The site on this bacterial response regulatory domain-containing protein poses a mixed chemical problem. Hydrophobic side chains lie among glutamates and arginines, and exposed backbone groups run along a strand and around the end of the last helix. A binder, here a nanobody, has to cover the greasy parts while offering partners to the polar groups it takes away from water.

Target sequence: MNNKSVLICEDDEGIIDIAQIVLSDKGYSVICLVNSYNIYSVIEAKKPDLLILDLWISGTSGEEITRTLKADSTKKHIPVIIMSAHKNGPAIAREAGAEGFLRKPFDINELEEIVEQFL

Starting nanobody: QVQLQESGGGLVQAGSSLRLACAATGSIFKNAIMGWYRQAPGKQRGMVAIIKAGGNTDYADSVKGRFTISRDNAKNTVYLQMNSLKPEDTATYYCHARYFNFDGGINKKYGYWGQGTQVTVSS

Co-folded model of the target and the binder:
Amino acid sequence: MNNKSVLICEDDEGIIDIAQIVLSDKGYSVICLVNSYNIYSVIEAKKPDLLILDLWISGTSGEEITRTLKADSTKKHIPVIIMSAHKNGPAIAREAGAEGFLRKPFDINELEEIVEQFL
Amino acid sequence: QVQLQESGGGLVQAGSSLRLACAATGSIFKNAIMGWYRQAPGKQRGMVAIIKAGGNTDYADSVKGRFTISRDNAKNTVYLQMNSLKPEDTATYYCHARYFNFDGGINKKYGYWGQGTQVTVSS
Repeated sequence: MNNKSVLICEDDEGIIDIAQIVLSDKGYSVICLVNSYNIYSVIEAKKPDLLILDLWISGTSGEEITRTLKADSTKKHIPVIIMSAHKNGPAIAREAGAEGFLRKPFDINELEEIVEQFL
Repeated sequence: QVQLQESGGGLVQAGSSLRLACAATGSIFKNAIMGWYRQAPGKQRGMVAIIKAGGNTDYADSVKGRFTISRDNAKNTVYLQMNSLKPEDTATYYCHARYFNFDGGINKKYGYWGQGTQVTVSS
């Protein structure tokens, strides 16, 4: 049993469903949010080992969430992967302090690979 | 873009310890999976130990309890502490870095190997 957990914040339910299946099959515990309104409470309660954040989501943007976490000495250790199709996404992710970026569209193997890099 | 340079190999007697070091160039080190692999004559190259970017480690069964992998992100260096060496540990030891991210317009996987360092354990 893998004792690591991944929090995914993504409003595309197709991406959520596939990610949940794939990562659970690898033994990760997967926490799914379709918006970011409660994301900080969930991070505090569940203490995920990795965050995967869409840039464009209802609530606080993935960019702002990343900057907030990296400014918090108790949470900056949690790796953050930003997902986006946006042309400026890689630069935004890097400047916010994200550890990785996954360009949409991506295949299942790419999701597995970037998660396994950190966990 | 990434170069890996191993050091610390040599000829030692069974029961001895050695510490291998692998110095990496480039900015991706802290987010990469680093690892040590080994290849003895007539065998396939096999994993010895890996350390994930988040710090989690995994070991081949044959070295558990004797070998310890560690990383120093400030020095861009990964280490393999090898204790209680046995003749069957004799091999060329290779440093490996694996890195996945968006680069050059696509999501891309990179793999980098060092040149290897010889470890020989005599009885």

Residues are numbered sequentially along each chain, not by an antibody scheme. All structures and outcomes here come from computation, and none from experiment.

At the start, the nanobody's CDR1 and CDR2 loops meet the target's C-terminal end, Glu116 to Leu119. CDR3 lies across the target's strand around Phe101 and the helix face that carries Glu110, Glu113 and Ile114. Each trial makes one or two swaps in the reference, meaning the best design so far, and is ranked against it.

## Trial 1: Position 33

The swap is isoleucine 33 to leucine in CDR1, where the isoleucine rests against the target's Gln117. The variant ranks higher and becomes the reference.

Leu33 touches the same glutamine. Elsewhere, the backbone of binder Gly105 gains a hydrogen bond to target Arg103, while binder Arg98 loses its salt bridge to target Glu113. Moving the side chain's branch point may let the loops settle differently, but the contacts do not clearly explain the gain.

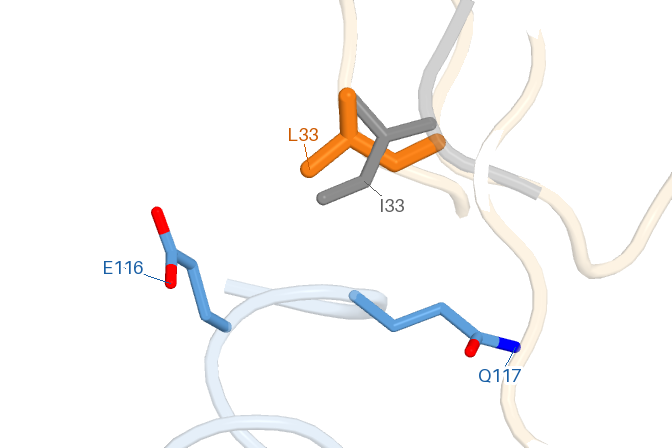
Isoleucine 33 to leucine, with the old side chain in gray, the new one in orange, and target Glu116 and Gln117 in blue. The close-ups each come from a single predicted structure, whose polar contacts are dashed; the text goes by what most predictions agree on, which may be fewer bonds.

## Trial 2: Positions 100 and 106

Two CDR3 swaps come together: phenylalanine 100 to leucine and isoleucine 106 to threonine. The phenylalanine lies against target Leu102, Glu110, Glu113 and Ile114, and its backbone hydrogen-bonds to Gln117. The isoleucine has no steady partner on the target. This pair ranks far lower.

Leu100 keeps the backbone bond but no longer reaches target Leu102 or Glu110, and Thr106 makes no lasting contact. A smaller side chain probably covers this patch less well than the ring, although neither swap is tested alone.

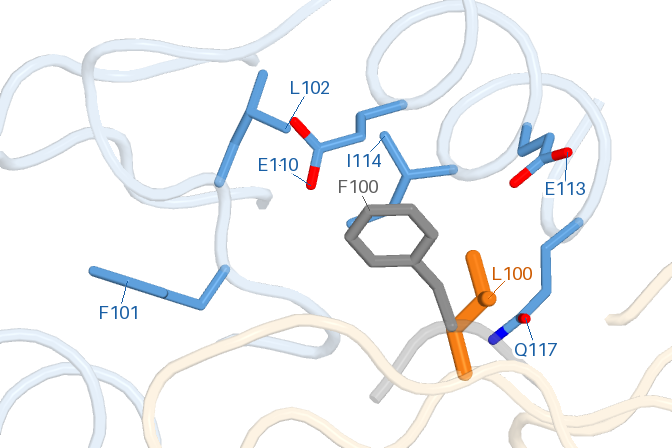
Phenylalanine 100 to leucine among target Leu102, Glu110, Glu113, Ile114 and Gln117.

## Trial 3: Positions 32 and 103

This trial changes alanine 32 to threonine in CDR1 and aspartate 103 to glutamate in CDR3. The old residues only graze the target, at Gln117 and Arg94 respectively. The result ranks far lower than the reference.

No reliable bound arrangement emerges, so there are no new contacts to explain the drop. Even modest substitutions in lightly engaged positions can upset a predicted complex.

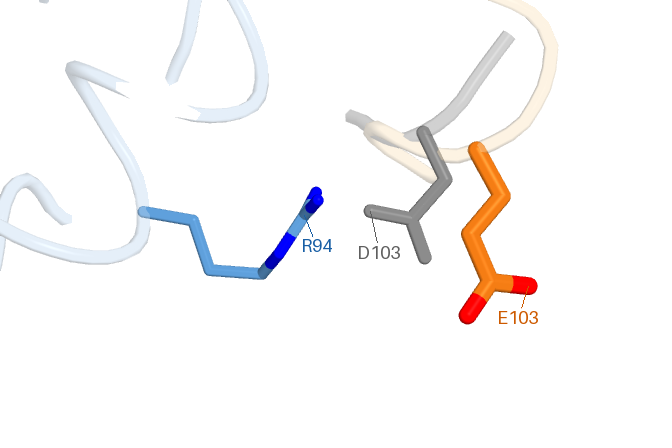
Aspartate 103 to glutamate beside target Arg94.

## Trial 4: Positions 52 and 106

The swaps are lysine 52 to arginine in CDR2 and isoleucine 106 to aspartate in CDR3. The lysine runs along target Glu116 through Leu119 and hydrogen-bonds to the backbones of those two residues, while the isoleucine has no stable contact. The design ranks higher, and both swaps join Leu33 in the reference.

Arg52 keeps both hydrogen bonds and lies against target Glu116, Phe118 and Leu119. Asp106 finds no steady partner. Arginine's broad, charged head may suit the backbone carbonyls at a helix end, and aspartate may suit a position left in water. The credit cannot be divided between them.

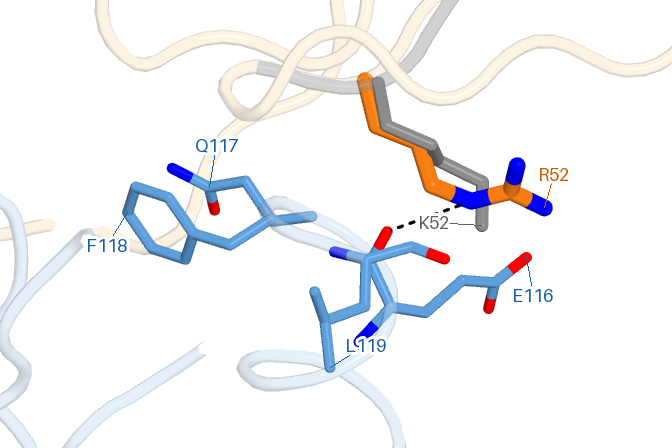
Lysine 52 to arginine alongside target Glu116, Gln117, Phe118 and Leu119.

## Trial 5: Position 53

Next comes alanine 53 to methionine in CDR2. The alanine touches target Phe118 and forms a backbone-to-backbone hydrogen bond with Gln117. With methionine, the design ranks far lower.

Met53 preserves those contacts and also reaches target Glu99, while binder Asn31 stops resting on that glutamate. The long side chain may crowd a place where the two backbones come close. An added contact is not necessarily an improvement.

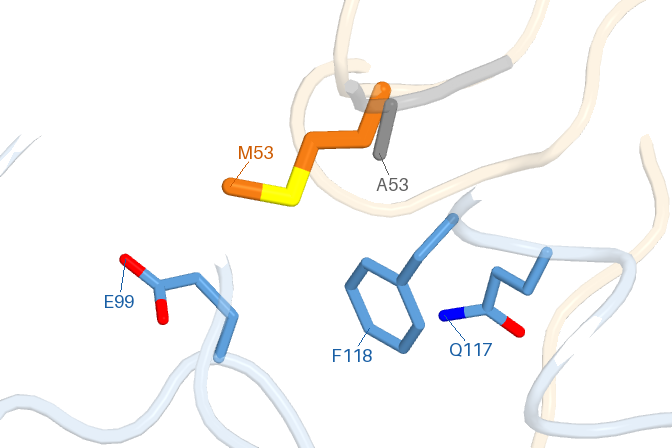
Alanine 53 to methionine near target Glu99, Gln117 and Phe118.

## Trial 6: Positions 31 and 107

Asparagine 31 to histidine in CDR1 is paired with asparagine 107 to tyrosine in CDR3. Asn31 hydrogen-bonds to the backbone of target Glu99, touches Phe118, and bonds through its own backbone to Gln117. Asn107 hydrogen-bonds to target Glu110 and the backbone of Arg103. The combination ranks lower.

The nanobody shifts on the target. His31 only brushes Gln117, while Tyr107 bonds to the Glu99 backbone and lies on target Gly100, Phe101 and Ile114. Binder Arg52 and Ala53 lose their bonds to the backbones of Glu116 and Gln117. The displacement plausibly costs more than the new contacts return, though either swap could cause it.

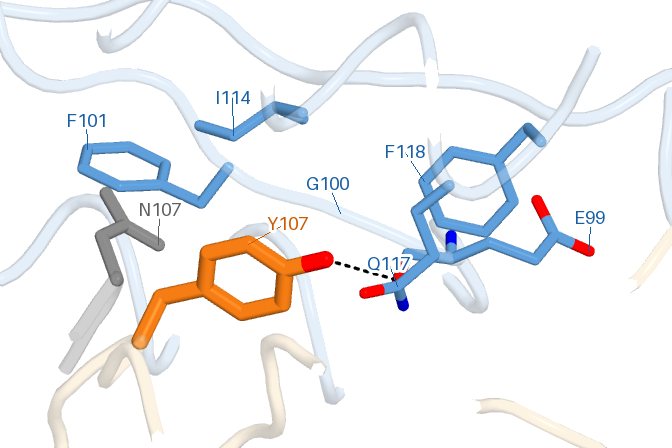
Asparagine 107 to tyrosine near target Glu99, Gly100, Phe101 and Ile114, with the old binder laid onto the new pose.

## Trial 7: Positions 98 and 103

Both swaps lie in CDR3: arginine 98 to threonine and aspartate 103 to asparagine. In the current reference, Arg98 forms a salt bridge with target Glu116 and a hydrogen bond to the Glu113 backbone, and Asp103 pairs with target Arg94. The variant ranks far lower.

Thr98 offers only a backbone hydrogen bond to target Gln117, and Asn103 scarcely meets Arg94. Losing both charge pairs is a likely cause, but this trial cannot say how much each matters.

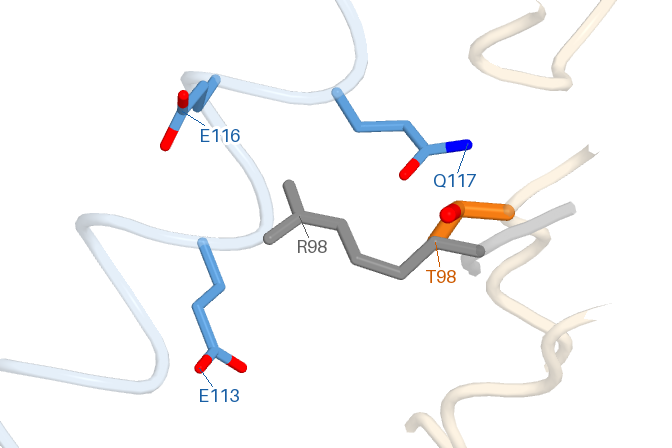
Arginine 98 to threonine facing target Glu113, Glu116 and Gln117.

## Trial 8: Positions 53 and 102

Here alanine 53 to valine accompanies phenylalanine 102 to glutamate in CDR3. The alanine sits by target Gln117 and Phe118. The phenylalanine nestles among target Pro90, Ala93, Arg94 and the stretch from Ala98 to Phe101. Together the swaps rank lower.

Val53 retains the backbone bond to Gln117, though binder Asn31 loses touch with Phe118. Glu102 still meets target Pro90 and Phe101 and gains a salt bridge to Arg103, but gives up the rest of the ring's contacts. Reduced packing there, extra bulk at position 53, or both may be responsible.

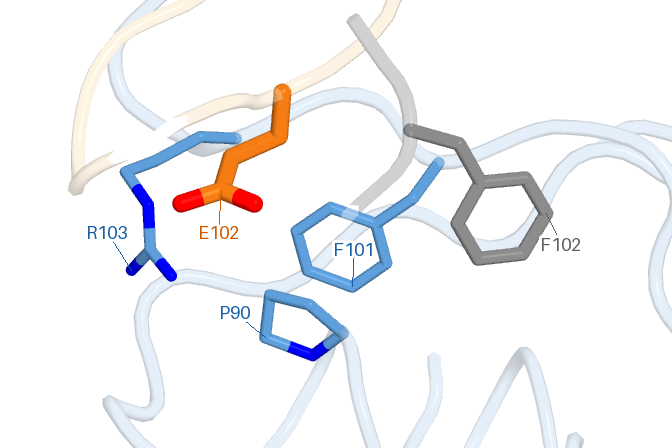
Phenylalanine 102 to glutamate with target Pro90, Phe101 and Arg103, the old binder superimposed on the new pose.

## Trial 9: Valine at position 105

The single swap is glycine 105 to valine in CDR3, where the glycine backbone hydrogen-bonds to target Arg103. This design ranks lower.

Val105 keeps that bond, but its neighbours rearrange. Binder Asp106 gains a salt bridge to target Arg103, while binder Phe100 loses contact with target Glu110. Glycine permits backbone shapes that other residues resist, so valine may strain the loop.

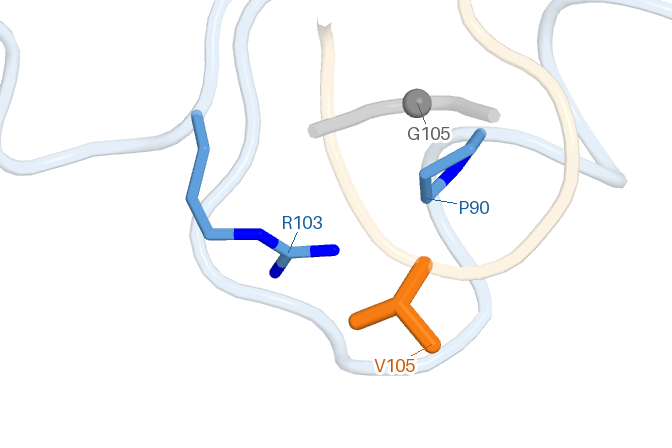
Glycine 105 to valine near target Pro90 and Arg103, with the old binder laid onto the new pose.

## Trial 10: Arginine at position 105

The same residue, with its backbone bond to target Arg103, now undergoes the swap glycine 105 to arginine. Again the variant ranks lower.

The bond survives in Arg105, but binder Asn107 trades the backbone of target Arg103 for that of Phe101. Since two very different side chains both fall short, the loop probably benefits from glycine's small size or flexibility.

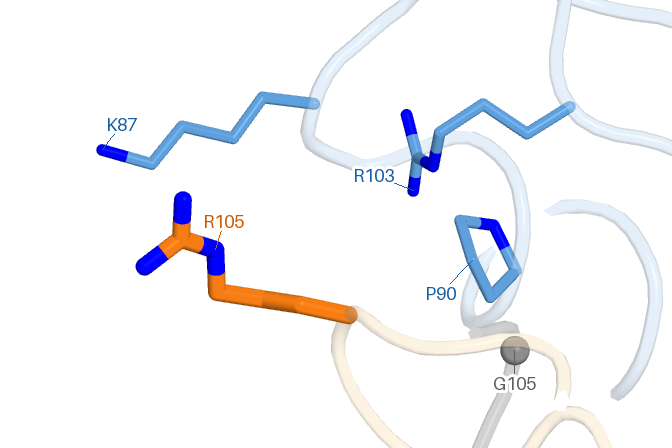
Glycine 105 to arginine near target Lys87, Pro90 and Arg103, with the old binder overlaid on the new pose.

## Trial 11: Positions 53 and 100

This trial combines alanine 53 to proline with phenylalanine 100 to glutamate. Both old residues bond to target Gln117 through their backbones. The alanine also touches target Phe118, and the ring covers Leu102, Glu110 and Ile114. The pair ranks far lower.

The nanobody cannot be placed with confidence, so any explanation rests on general chemistry. Proline lacks a backbone hydrogen to donate, and glutamate would bring negative charge to a greasy patch edged with acids. Either could be damaging.

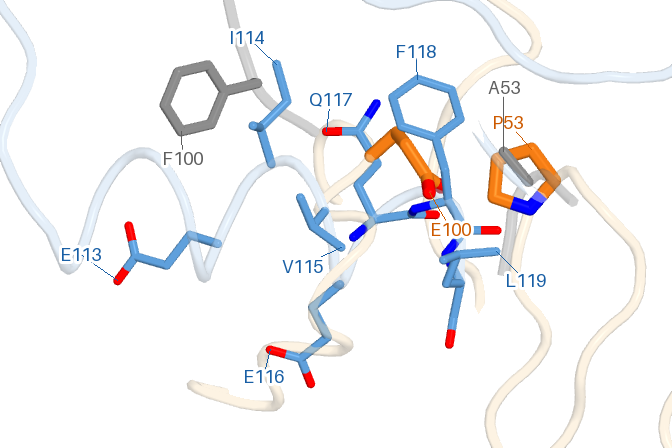
Phenylalanine 100 to glutamate and alanine 53 to proline along target Glu113 to Leu119, with the variant laid onto the earlier design's pose.

## Trial 12: Position 98

The swap arginine 98 to valine replaces the side chain that pairs with target Glu116 and bonds to the Glu113 backbone. On its own, it ranks far lower.

Val98 has no lasting contact with the target. This isolates position 98 and suggests that the current reference relies on a long, positive side chain to reach the acidic helix.

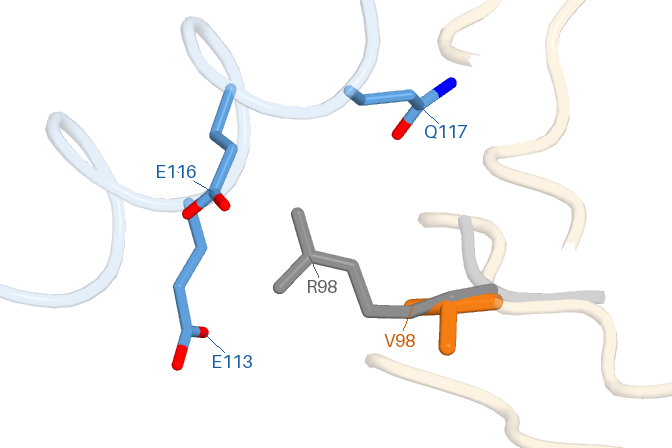
Arginine 98 to valine opposite target Glu113, Glu116 and Gln117.

## Trial 13: Position 107

The swap is asparagine 107 to serine. The asparagine lies against target Arg103 and Glu110, bonding to the backbone of the first and the side chain of the second. The design ranks about level with the reference, which stays unchanged.

Ser107 bonds to the backbone of target Phe101 instead. Binder Asp103 loses its salt bridge to target Arg94, but its backbone and that of Phe102 now bond to that arginine. One set of polar contacts appears to stand in for another.

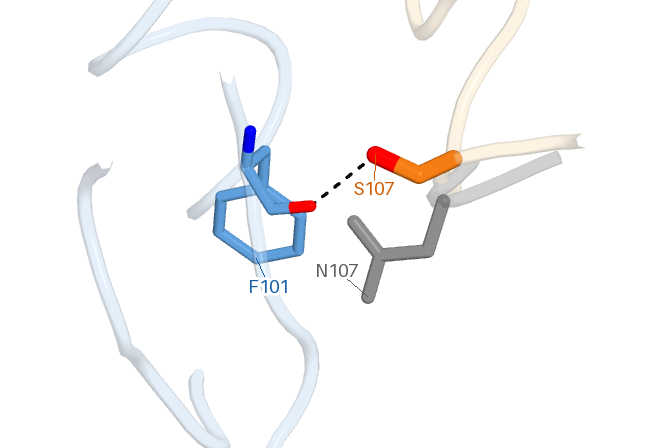
Asparagine 107 to serine beside target Phe101, with the old binder laid onto the new pose.

## Trial 14: Positions 52 and 98

Arginine 52 to serine comes with arginine 98 to serine. Arg52 bonds to the backbones of target Glu116 and Leu119, and Arg98 engages Glu113 and Glu116. The double swap ranks lower.

Ser52 merely touches Leu119, and Ser98 just skims target Gln117. Serine seems too short to replace either arginine. The contacts do not explain why the drop is smaller than with Val98 alone.

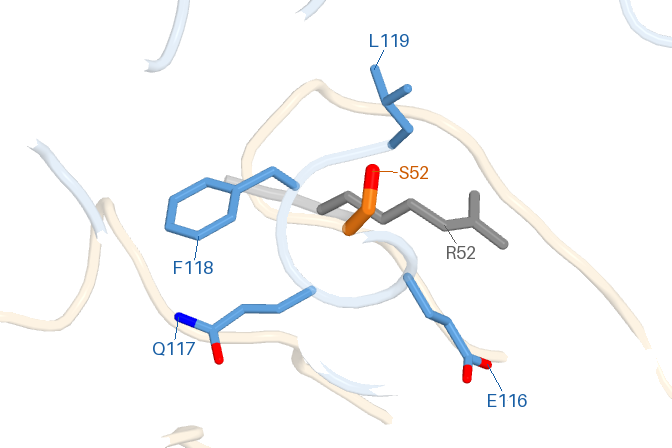
Arginine 52 to serine alongside target Glu116, Gln117, Phe118 and Leu119.

## Trial 15: Positions 52 and 109

The swaps are arginine 52 to isoleucine and, in CDR3, lysine 109 to arginine. Arg52 bonds to the target's C-terminal backbone, and Lys109 forms a salt bridge with target Glu113. Against the reference, this ranks far lower.

No trustworthy pose is found. Isoleucine cannot supply the side-chain hydrogen bonds of Arg52, which makes it a plausible cause, but an effect of Arg109 cannot be excluded.

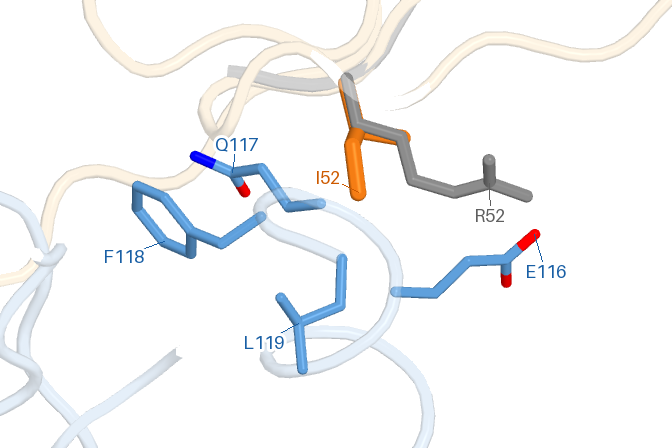
Arginine 52 to isoleucine near target Glu116 to Leu119, with the variant laid onto the earlier design's pose.

## What the predictions favor

The best design overall is the one from trial 4, carrying isoleucine 33 to leucine, lysine 52 to arginine and isoleucine 106 to aspartate. It ranks far higher than the start, and its interface is predicted with moderate confidence.

Final nanobody: QVQLQESGGGLVQAGSSLRLACAATGSIFKNALMGWYRQAPGKQRGMVAIIRAGGNTDYADSVKGRFTISRDNAKNTVYLQMNSLKPEDTATYYCHARYFNFDGGDNKKYGYWGQGTQVTVSS

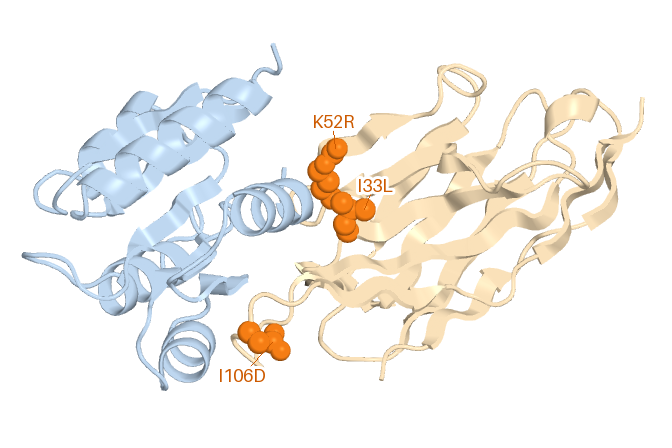
The whole final complex, with the target in pale blue, the binder in pale orange, and side chains that differ from the start as orange spheres.

At the target's C-terminal end, the predictions favor a binder that grips exposed backbone. That means a long hydrogen-bond donor such as arginine at binder position 52, a small alanine at 53, and leucine nearby at 33. Along the acidic helix they favor positive side chains, most clearly binder Arg98, with Lys109 pairing beside it.

In CDR3, the favored design covers the target's hydrophobic patches with Phe100 and Phe102, although the evidence for both rings comes from paired swaps. Glycine is preferred at 105, position 106 accommodates aspartate, and 107 accepts asparagine or serine. The predictions argue against adding bulk at 53, giving 105 a side chain or shortening Arg98, and more tentatively against shortening Arg52 or replacing either ring with a smaller or acidic group.